# A nanobody against the molybdopterin synthase sulfur carrier subunit

Target, from the Bacteroidota/Chlorobiota group: MATIQIPTPLRKYTNQQSKIEVQENNVEKAIQQLVSEYPEIKENLLDENGNIRSYINVFVGDNNIKSLDKEQTVIKEHDLVNIVPAIAGGSHYYQPCIEC

Starting nanobody: QVQLQESGGGLVQPGGSLRLSCAASGTSVYNKPLGWYRQAPGKERELVASILFHDITMYAESVEGRFTISRDNVKNTLYLQMNSLKPEDTAMYYCRDLDSGSWGQGTQVTVSS

The predicted pose of the binder on its target:
């Protein structure tokens, strides 16, 4: 199983869980599984066409999927998929305090 | 056309407070993904705070606990309340519509004794 890490402000939609296990083999399907299980998170992750919103960044390990196969990026067992909203236009990003 | 106008910047002493405003026209601030960014001299533009759908807020670690993002749907305005200001907060501050990518023109905040 791979793991989706939920950003702190969205954890209220995942029963306070910081990590959700998924069995899908790419980013698109993994996010669709997440949204299916936790429908309230959908509006903040996906637009009305089902595409990942442009200000949402998704990483597989340390790599932004924009530098890989985007939504079709393969995920393997034990991969960490990190969802990071609203990163500035550079390569820098900030994570809220995950454990606070 | 979406237009964003920042105001409320200025010169303030360390430990002081300012409230920035971003007046929107051509769109509503209601339940929209909006953010505040800043750019210090010689640095890249960085996210300071964002407010997403259902008023989900996020903050840069450097401002957590000191800054508060909010919106007033009646005045159609996004706010950034900045408390306990430090010289490191000196920057041009911009509001942004995160969906469209549109930027405001910026307001200068200078924190100096």
């Amino acid at each position: 199983m791979a793991t989706i890490q939920i950003p702190t402000p969205l954890r209220k939609y995942t029963n306070q869980q910081s990590k959700i296990e998924v069995q899908e083999n790419n980013v698109e399907k993994a996010i669709q599984q997440l949204v299916s299980e936790y429908p309230e998170i959908k509006e903040n992750l996906l637009d009305e066409n089902g595409n990942i919103r442009s200000y949402i960044n998704v990483f597989v390990g340390d790599n932004n999927i924009k530098s890989l196969d985007k939504e079709q990026t393969v995920i393997k067992e034990h991969d960490l998929v990190n969802i990071v909203p609203a990163i500035a236009g550079g390569s820098h990003y900030y994570q809220p305090c995950i454990e606070c | 056309q979406v237009q964003l106008q920042e105001s409320g910047g200025g010169l303030v002493q360390p430990g002081g407070s300012l409230r920035l405003s971003c007046a929107a026209s051509g769109t509503s601030v209601y339940n929209k993904p909006l953010g505040w960014y800043r750019q210090a001299p010689g640095k890249e533009r960085e996210l300071v705070a964002s407010i997403l759908f259902h008023d989900i807020t996020m903050y840069a670690e450097s401002v957590e606990g000191r800054f508060t993002i909010s919106r007033d749907n009646v005045k159609n305005t996004l706010y950034l309340q900045m408390n306990s200001l430090k010289p490191e907060d000196t920057a041009m501050y911009y509001c942004r519509d995160l969906d469209s990518g549109s930027w405001g023109q910026g307001t200068q905040v200078t924190v100096s004794s």

Every structure and every effect on binding here came from a computer's prediction of the interface, and none was measured.

## CDR2 and CDR3

We began with F53W in CDR2, numbering sequentially along the chain, and this variant's predicted grip on the target loosened sharply. The binder's Phe53 had rested against the target's Glu43, Asn44 and Arg53, with a backbone hydrogen bond to Asn44. Tryptophan gave no reliable pose, so we could only suspect that its larger ring did not fit.

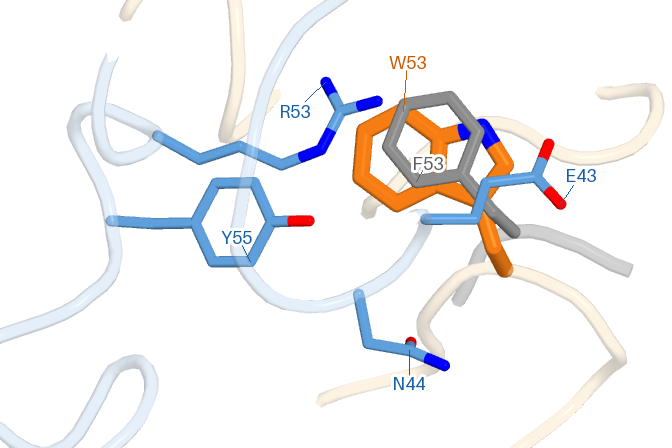
F53W beside the target's Glu43, Asn44 and Arg53, with the old side chain gray, the new one orange and target residues blue. The close-ups each come from a single predicted structure, whose polar contacts are dashed; the text follows the consensus of the predictions, so the two can differ.

In the F53P+I56V variant, the binder's computed hold was weaker. Its Ile56 had nestled among the target's Pro9, Leu10, Lys12 and Tyr13. Valine shortened that side chain while proline constrained CDR2, but the docking was uncertain and neither mutation could be singled out.

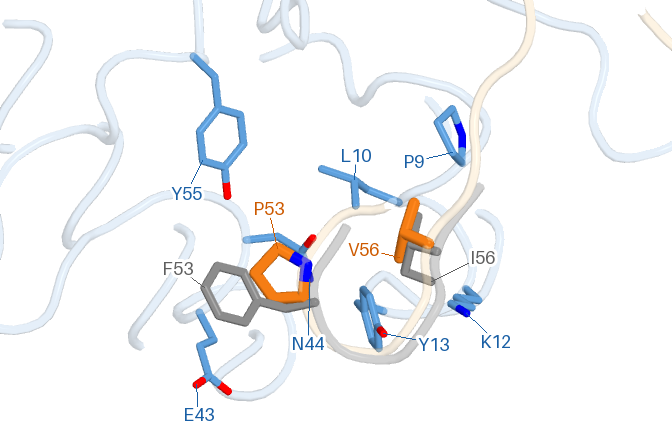
F53P+I56V near the target's Pro9, Tyr13, Glu43 and Asn44.

With M58S+D99E in place, the binder appeared in the prediction to match the parent sequence, our best design so far. In CDR2, Met58 had touched the target's Pro9 and Pro85, whereas serine only grazed Pro9. In CDR3, Glu99 kept aspartate's salt bridge to the target's Arg53. The mutations might have been harmless or might have cancelled out, and neither was kept.

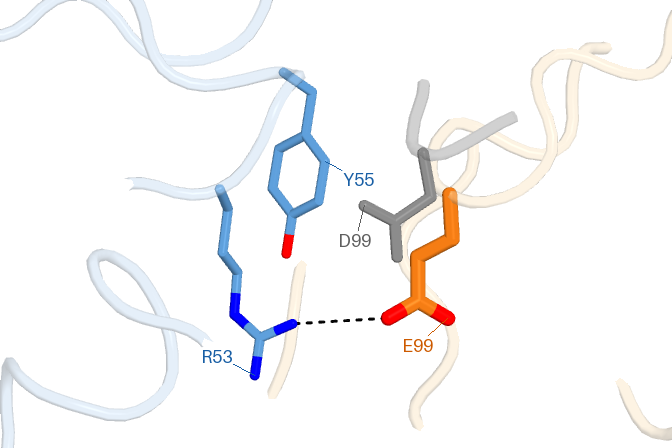
D99E with the target's Arg53 and Tyr55.

The binder bearing T57V+L98R was predicted to stick far worse than the parent sequence. Its Thr57 had only brushed the target's Pro9, while its Leu98 had leaned on the target's Tyr55. Putting a charge into that hydrophobic contact was a plausible cause, though no dependable pose emerged to check it against.

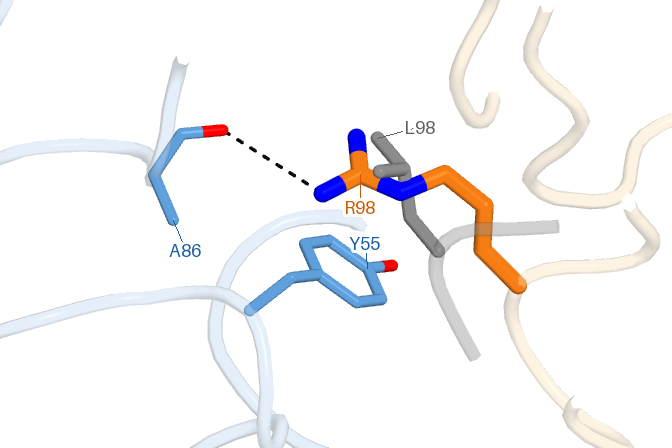
L98R beside the target's Tyr55 and Ala86.

Adding D99Y was expected to make binding weaker. The variant could not be placed with confidence, but a neutral tyrosine could not have reproduced the salt bridge to the target's Arg53, which may explain the loss.

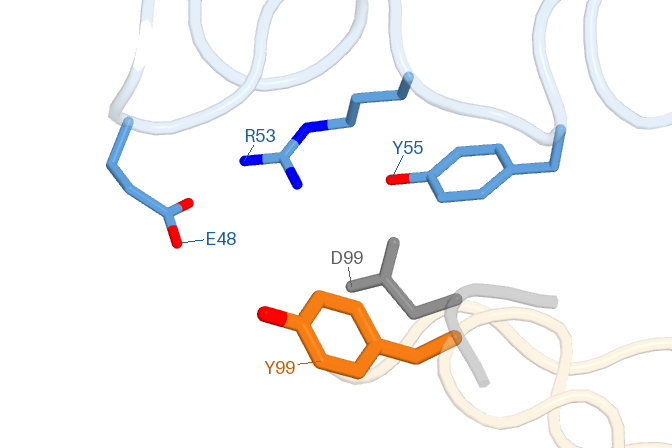
D99Y near the target's Glu48, Arg53 and Tyr55.

The modelled grip of the L98W variant loosened. Tryptophan preserved hydrophobic character where leucine had met the target's Tyr55, so size or shape was perhaps the trouble. The binding geometry remained unresolved.

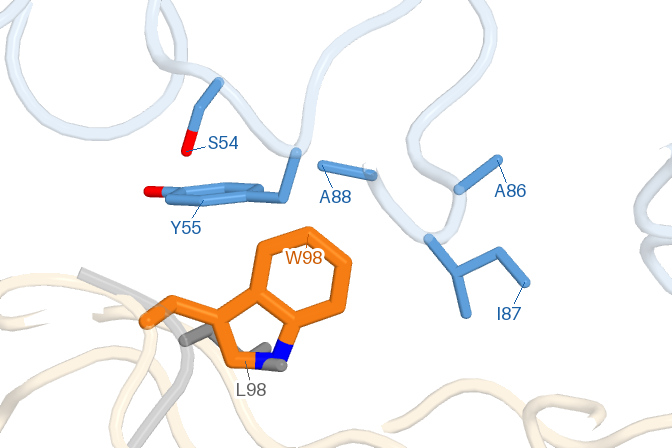
L98W with the target's Ser54, Tyr55 and Ala86.

## Around the target's prolines and Arg53

In the S50M variant, the binder's predicted hold was unchanged. Ser50 in CDR2 had scarcely reached the target's Ala86, and methionine extended to the target's Pro85 and Ile87. The extra contact brought no evident benefit, and the starting nanobody remained the parent sequence.

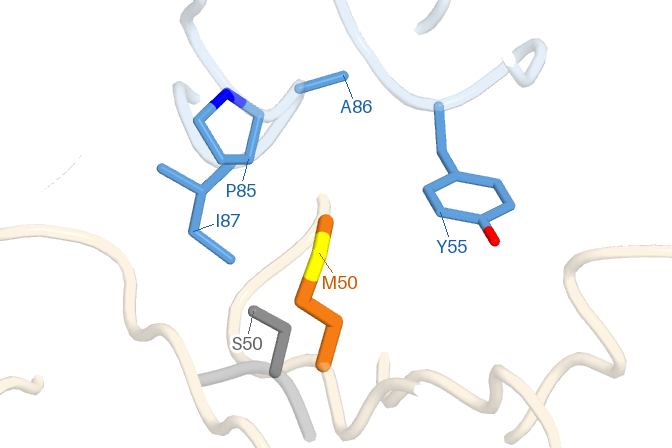
S50M beside the target's Pro85, Ala86 and Ile87.

With M58F in place, the binder was predicted to outbind the parent sequence. Phenylalanine retained methionine's contacts with the target's Pro9 and Pro85 and also reached Pro7 and Leu10. Aromatic rings stack well against prolines, so a flat, rigid side chain probably suited this patch better than a flexible one. M58F was carried forward.

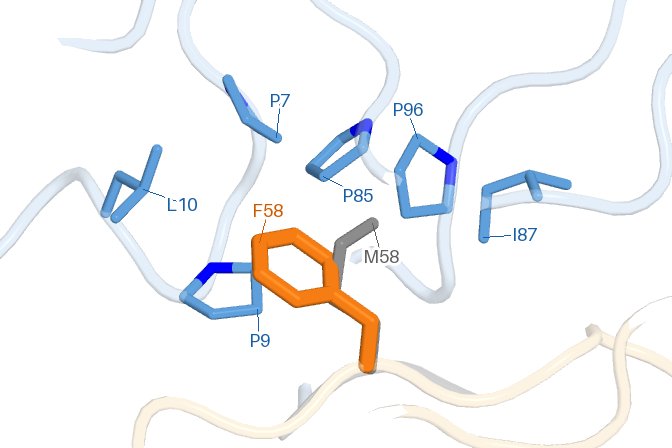
M58F among the target's Pro7, Pro9, Leu10 and Pro85.

Adding T57V+D99E was expected to make binding tighter. In the new parent sequence, Asp99 only skimmed the target's Arg53, Ser54 and Tyr55, and the longer glutamate restored the salt bridge to Arg53. The binder's Val57 lightly touched the target's Pro9 and Cys100, while its His54 settled against the target's Glu43. Extra reach at position 99 was an attractive explanation, but neither mutation was tested alone. Both joined the parent sequence.

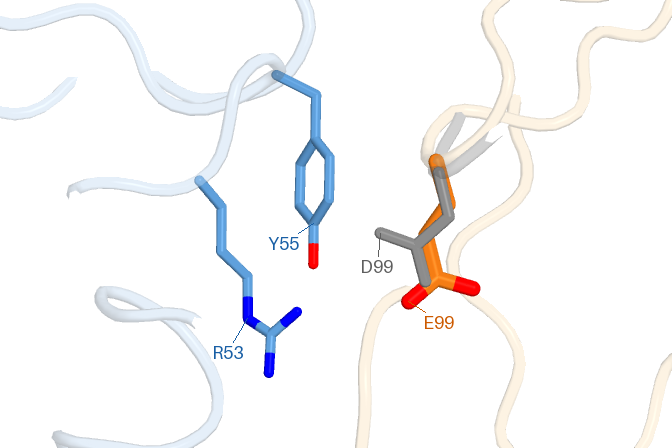
D99E alongside the target's Arg53 and Tyr55.

The computed grip of the F53M+F58W variant loosened greatly. The binder's Met53 lost both the packing and the backbone hydrogen bond with the target's Asn44, and its Trp58 no longer met the target's Leu10. Elsewhere, the binder's Glu64 left the target's Cys100, although its Glu99 gained contact with Tyr55. Either mutation could have done the damage.

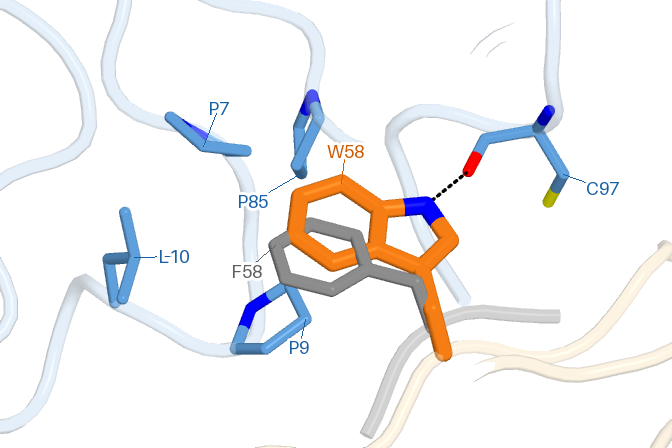
F58W with the target's Pro7, Pro9, Leu10 and Pro85.

## The loops facing the target's Tyr55

In the L98K variant, the binder's predicted hold was much weaker. Leu98 had contacted the target's Tyr55 and Ala86, and lysine kept only Tyr55. The pose shifted, and the binder's Tyr37, His54 and Glu64 lost their packing against the target's Ala88, Glu43 and Cys100, respectively. A charge at this hydrophobic spot seemed to disturb the wider interface.

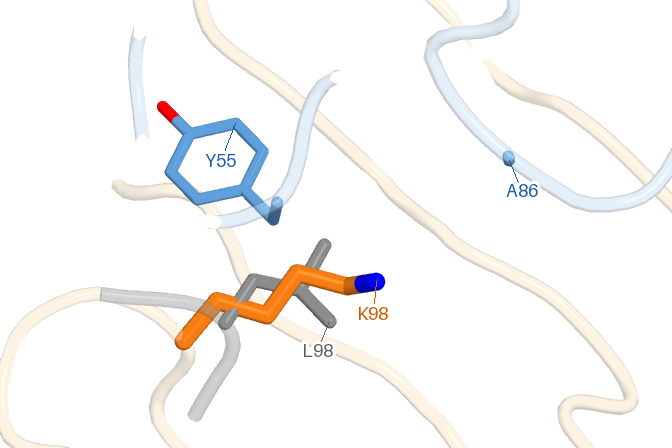
L98K beside the target's Tyr55 and Ala86.

With F53T+L98D in place, the modelled binder appeared to fall far short of the parent sequence. Smaller, polar side chains replaced the ring beside the target's Asn44 and the leucine beside its Tyr55. Lost hydrophobic packing was a reasonable guess, with no trustworthy structure to confirm it.

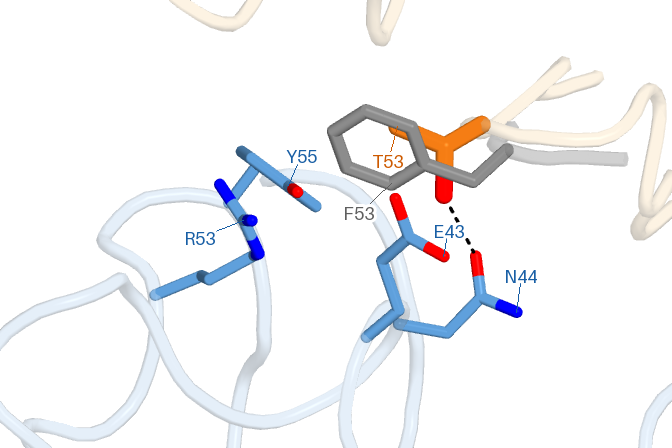
F53T near the target's Glu43, Asn44 and Arg53.

The binder bearing P33F+F53G was computed to stick far worse than the parent sequence. Pro33 in CDR1 had lain against the target's Tyr55. Phenylalanine added bulk there, while glycine removed the side chain at binder position 53. Both loops may have become more flexible, but the variant found no convincing placement.

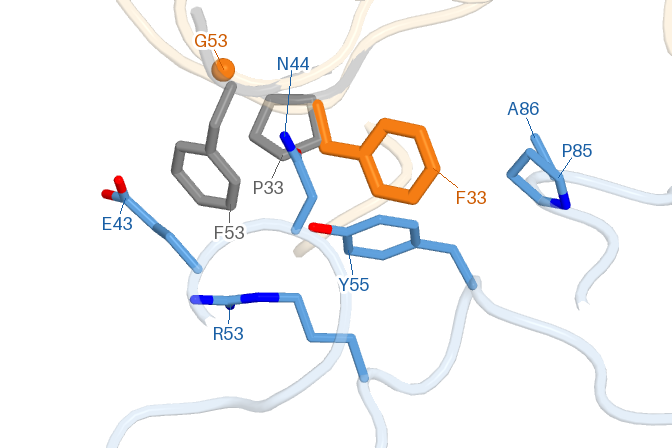
P33F+F53G laid onto the earlier design's pose, near the target's Asn44, Arg53 and Tyr55.

Adding P33V was expected to make binding much weaker. Valine still met the target's Tyr55, and the binder's Leu52 even gained contact with Asn44. However, its Glu99 lost the salt bridge to the target's Arg53, and its His54 stopped packing against Glu43. Proline's rigidity may therefore have helped to position the other loops.

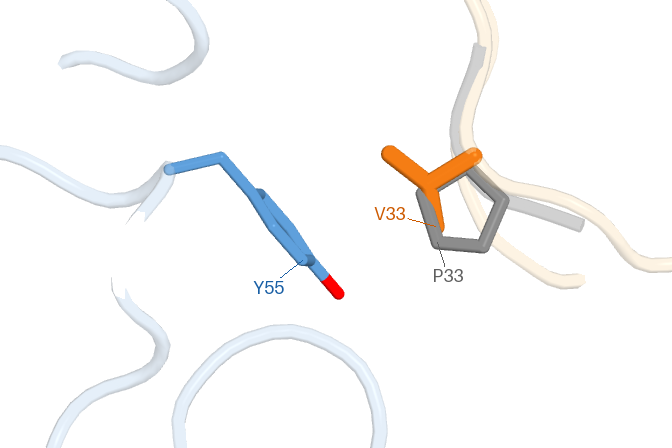
P33V with the target's Tyr55.

## Along CDR2

The predicted grip of the H54Y variant neither tightened nor loosened. Like histidine, tyrosine lay against the target's Glu43 and hydrogen-bonded to it, so either polar ring seemed able to do the job. The parent sequence kept His54.

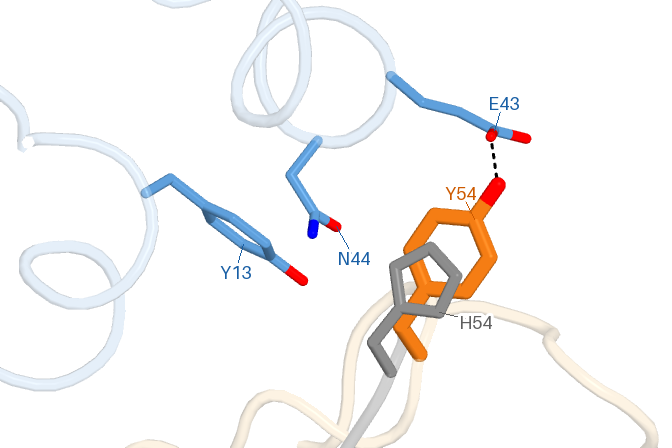
H54Y beside the target's Tyr13, Glu43 and Asn44.

In the I56V+F58L variant, the binder's modelled hold was weaker. Its Val56 no longer reached the target's Lys12, its Leu58 gave up Pro7 and Leu10, and its His54 lost packing against Glu43. The smaller side chains apparently covered this surface less well, though we could not divide the cost between them.

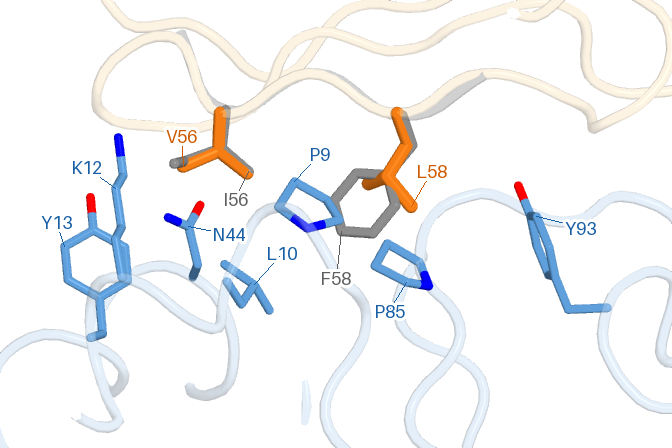
I56V+F58L among the target's Pro9, Leu10, Lys12, Tyr13 and Pro85.

With L52V in place, the binder was predicted to underperform the parent sequence by a wide margin. Its Leu52 had pressed against the target's Tyr55. Valine, shorter and branched closer to the backbone, may have failed to reach that ring, although the pose was too uncertain to tell.

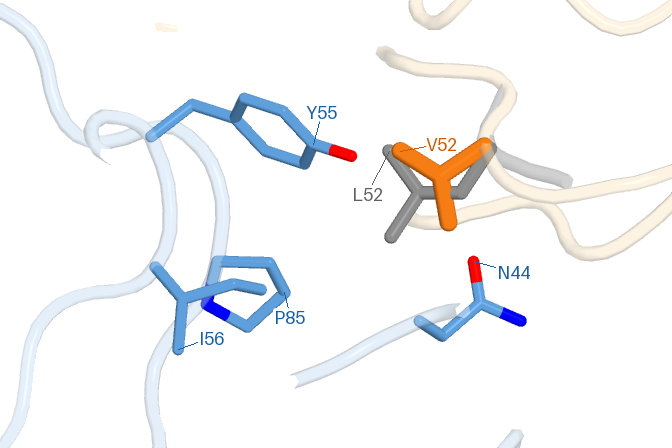
L52V laid onto the earlier design's pose, with the target's Asn44, Tyr55 and Pro85.

The binder bearing F53D was expected to stick far worse than the parent sequence. Aspartate removed the ring and would have brought a negative charge near the target's Glu43. No reliable complex emerged, but since variants with uncharged replacements had also fared poorly, losing phenylalanine's shape was the broader explanation.

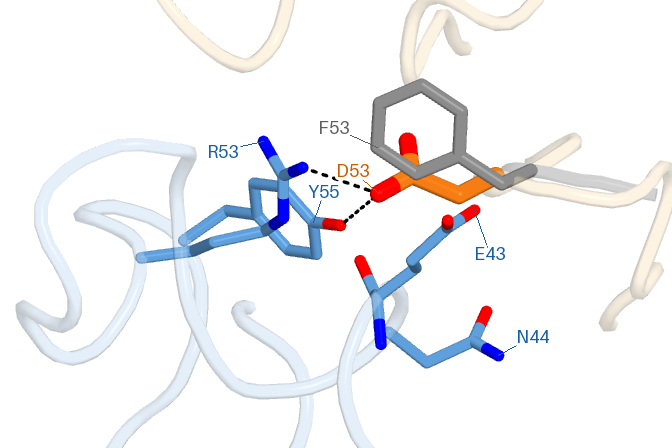
F53D near the target's Glu43, Asn44 and Arg53.

## The whole interface

The best design overall carried T57V+M58F+D99E. It was predicted to bind far better than the starting nanobody, with moderate confidence in its modelled interface.

Final sequence: QVQLQESGGGLVQPGGSLRLSCAASGTSVYNKPLGWYRQAPGKERELVASILFHDIVFYAESVEGRFTISRDNVKNTLYLQMNSLKPEDTAMYYCRDLESGSWGQGTQVTVSS

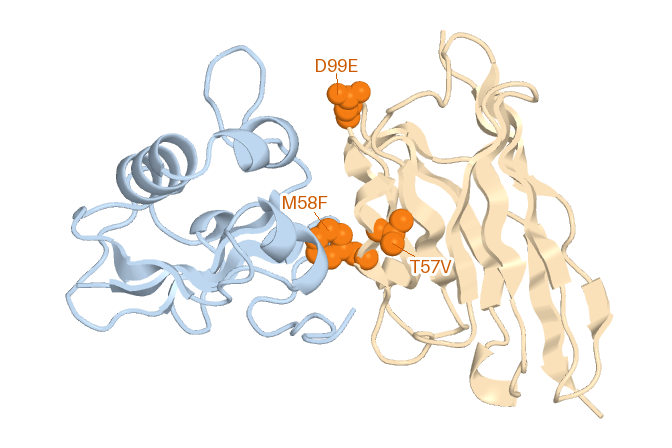
The final complex, with the target pale blue, the binder pale orange and side chains that differ from the start as orange spheres.

So what did this target want from a binder? The predictions favored hydrophobic cover around the target's Pro9 and Leu10, supplied by the binder's Ile56 and Phe58. Around the target's Tyr55, they favored a rigid Pro33 and leucines at binder positions 52 and 98. Beside the target's Glu43 and Asn44, they preferred phenylalanine at position 53 and accepted histidine or tyrosine as a hydrogen-bonding ring at 54. Opposite the target's Arg53 they favored an acid at 99, with glutamate doing best in the company of Val57 and Phe58. The binder's Tyr37, Leu47, Tyr59, Glu61 and Glu64 also made contact, but were never varied.

The predictions argued against replacing the binder's Phe53 or Pro33, shortening Leu52, shrinking positions 56 and 58 together, putting charge or a bulky ring at 98, or trading the acid at 99 for tyrosine.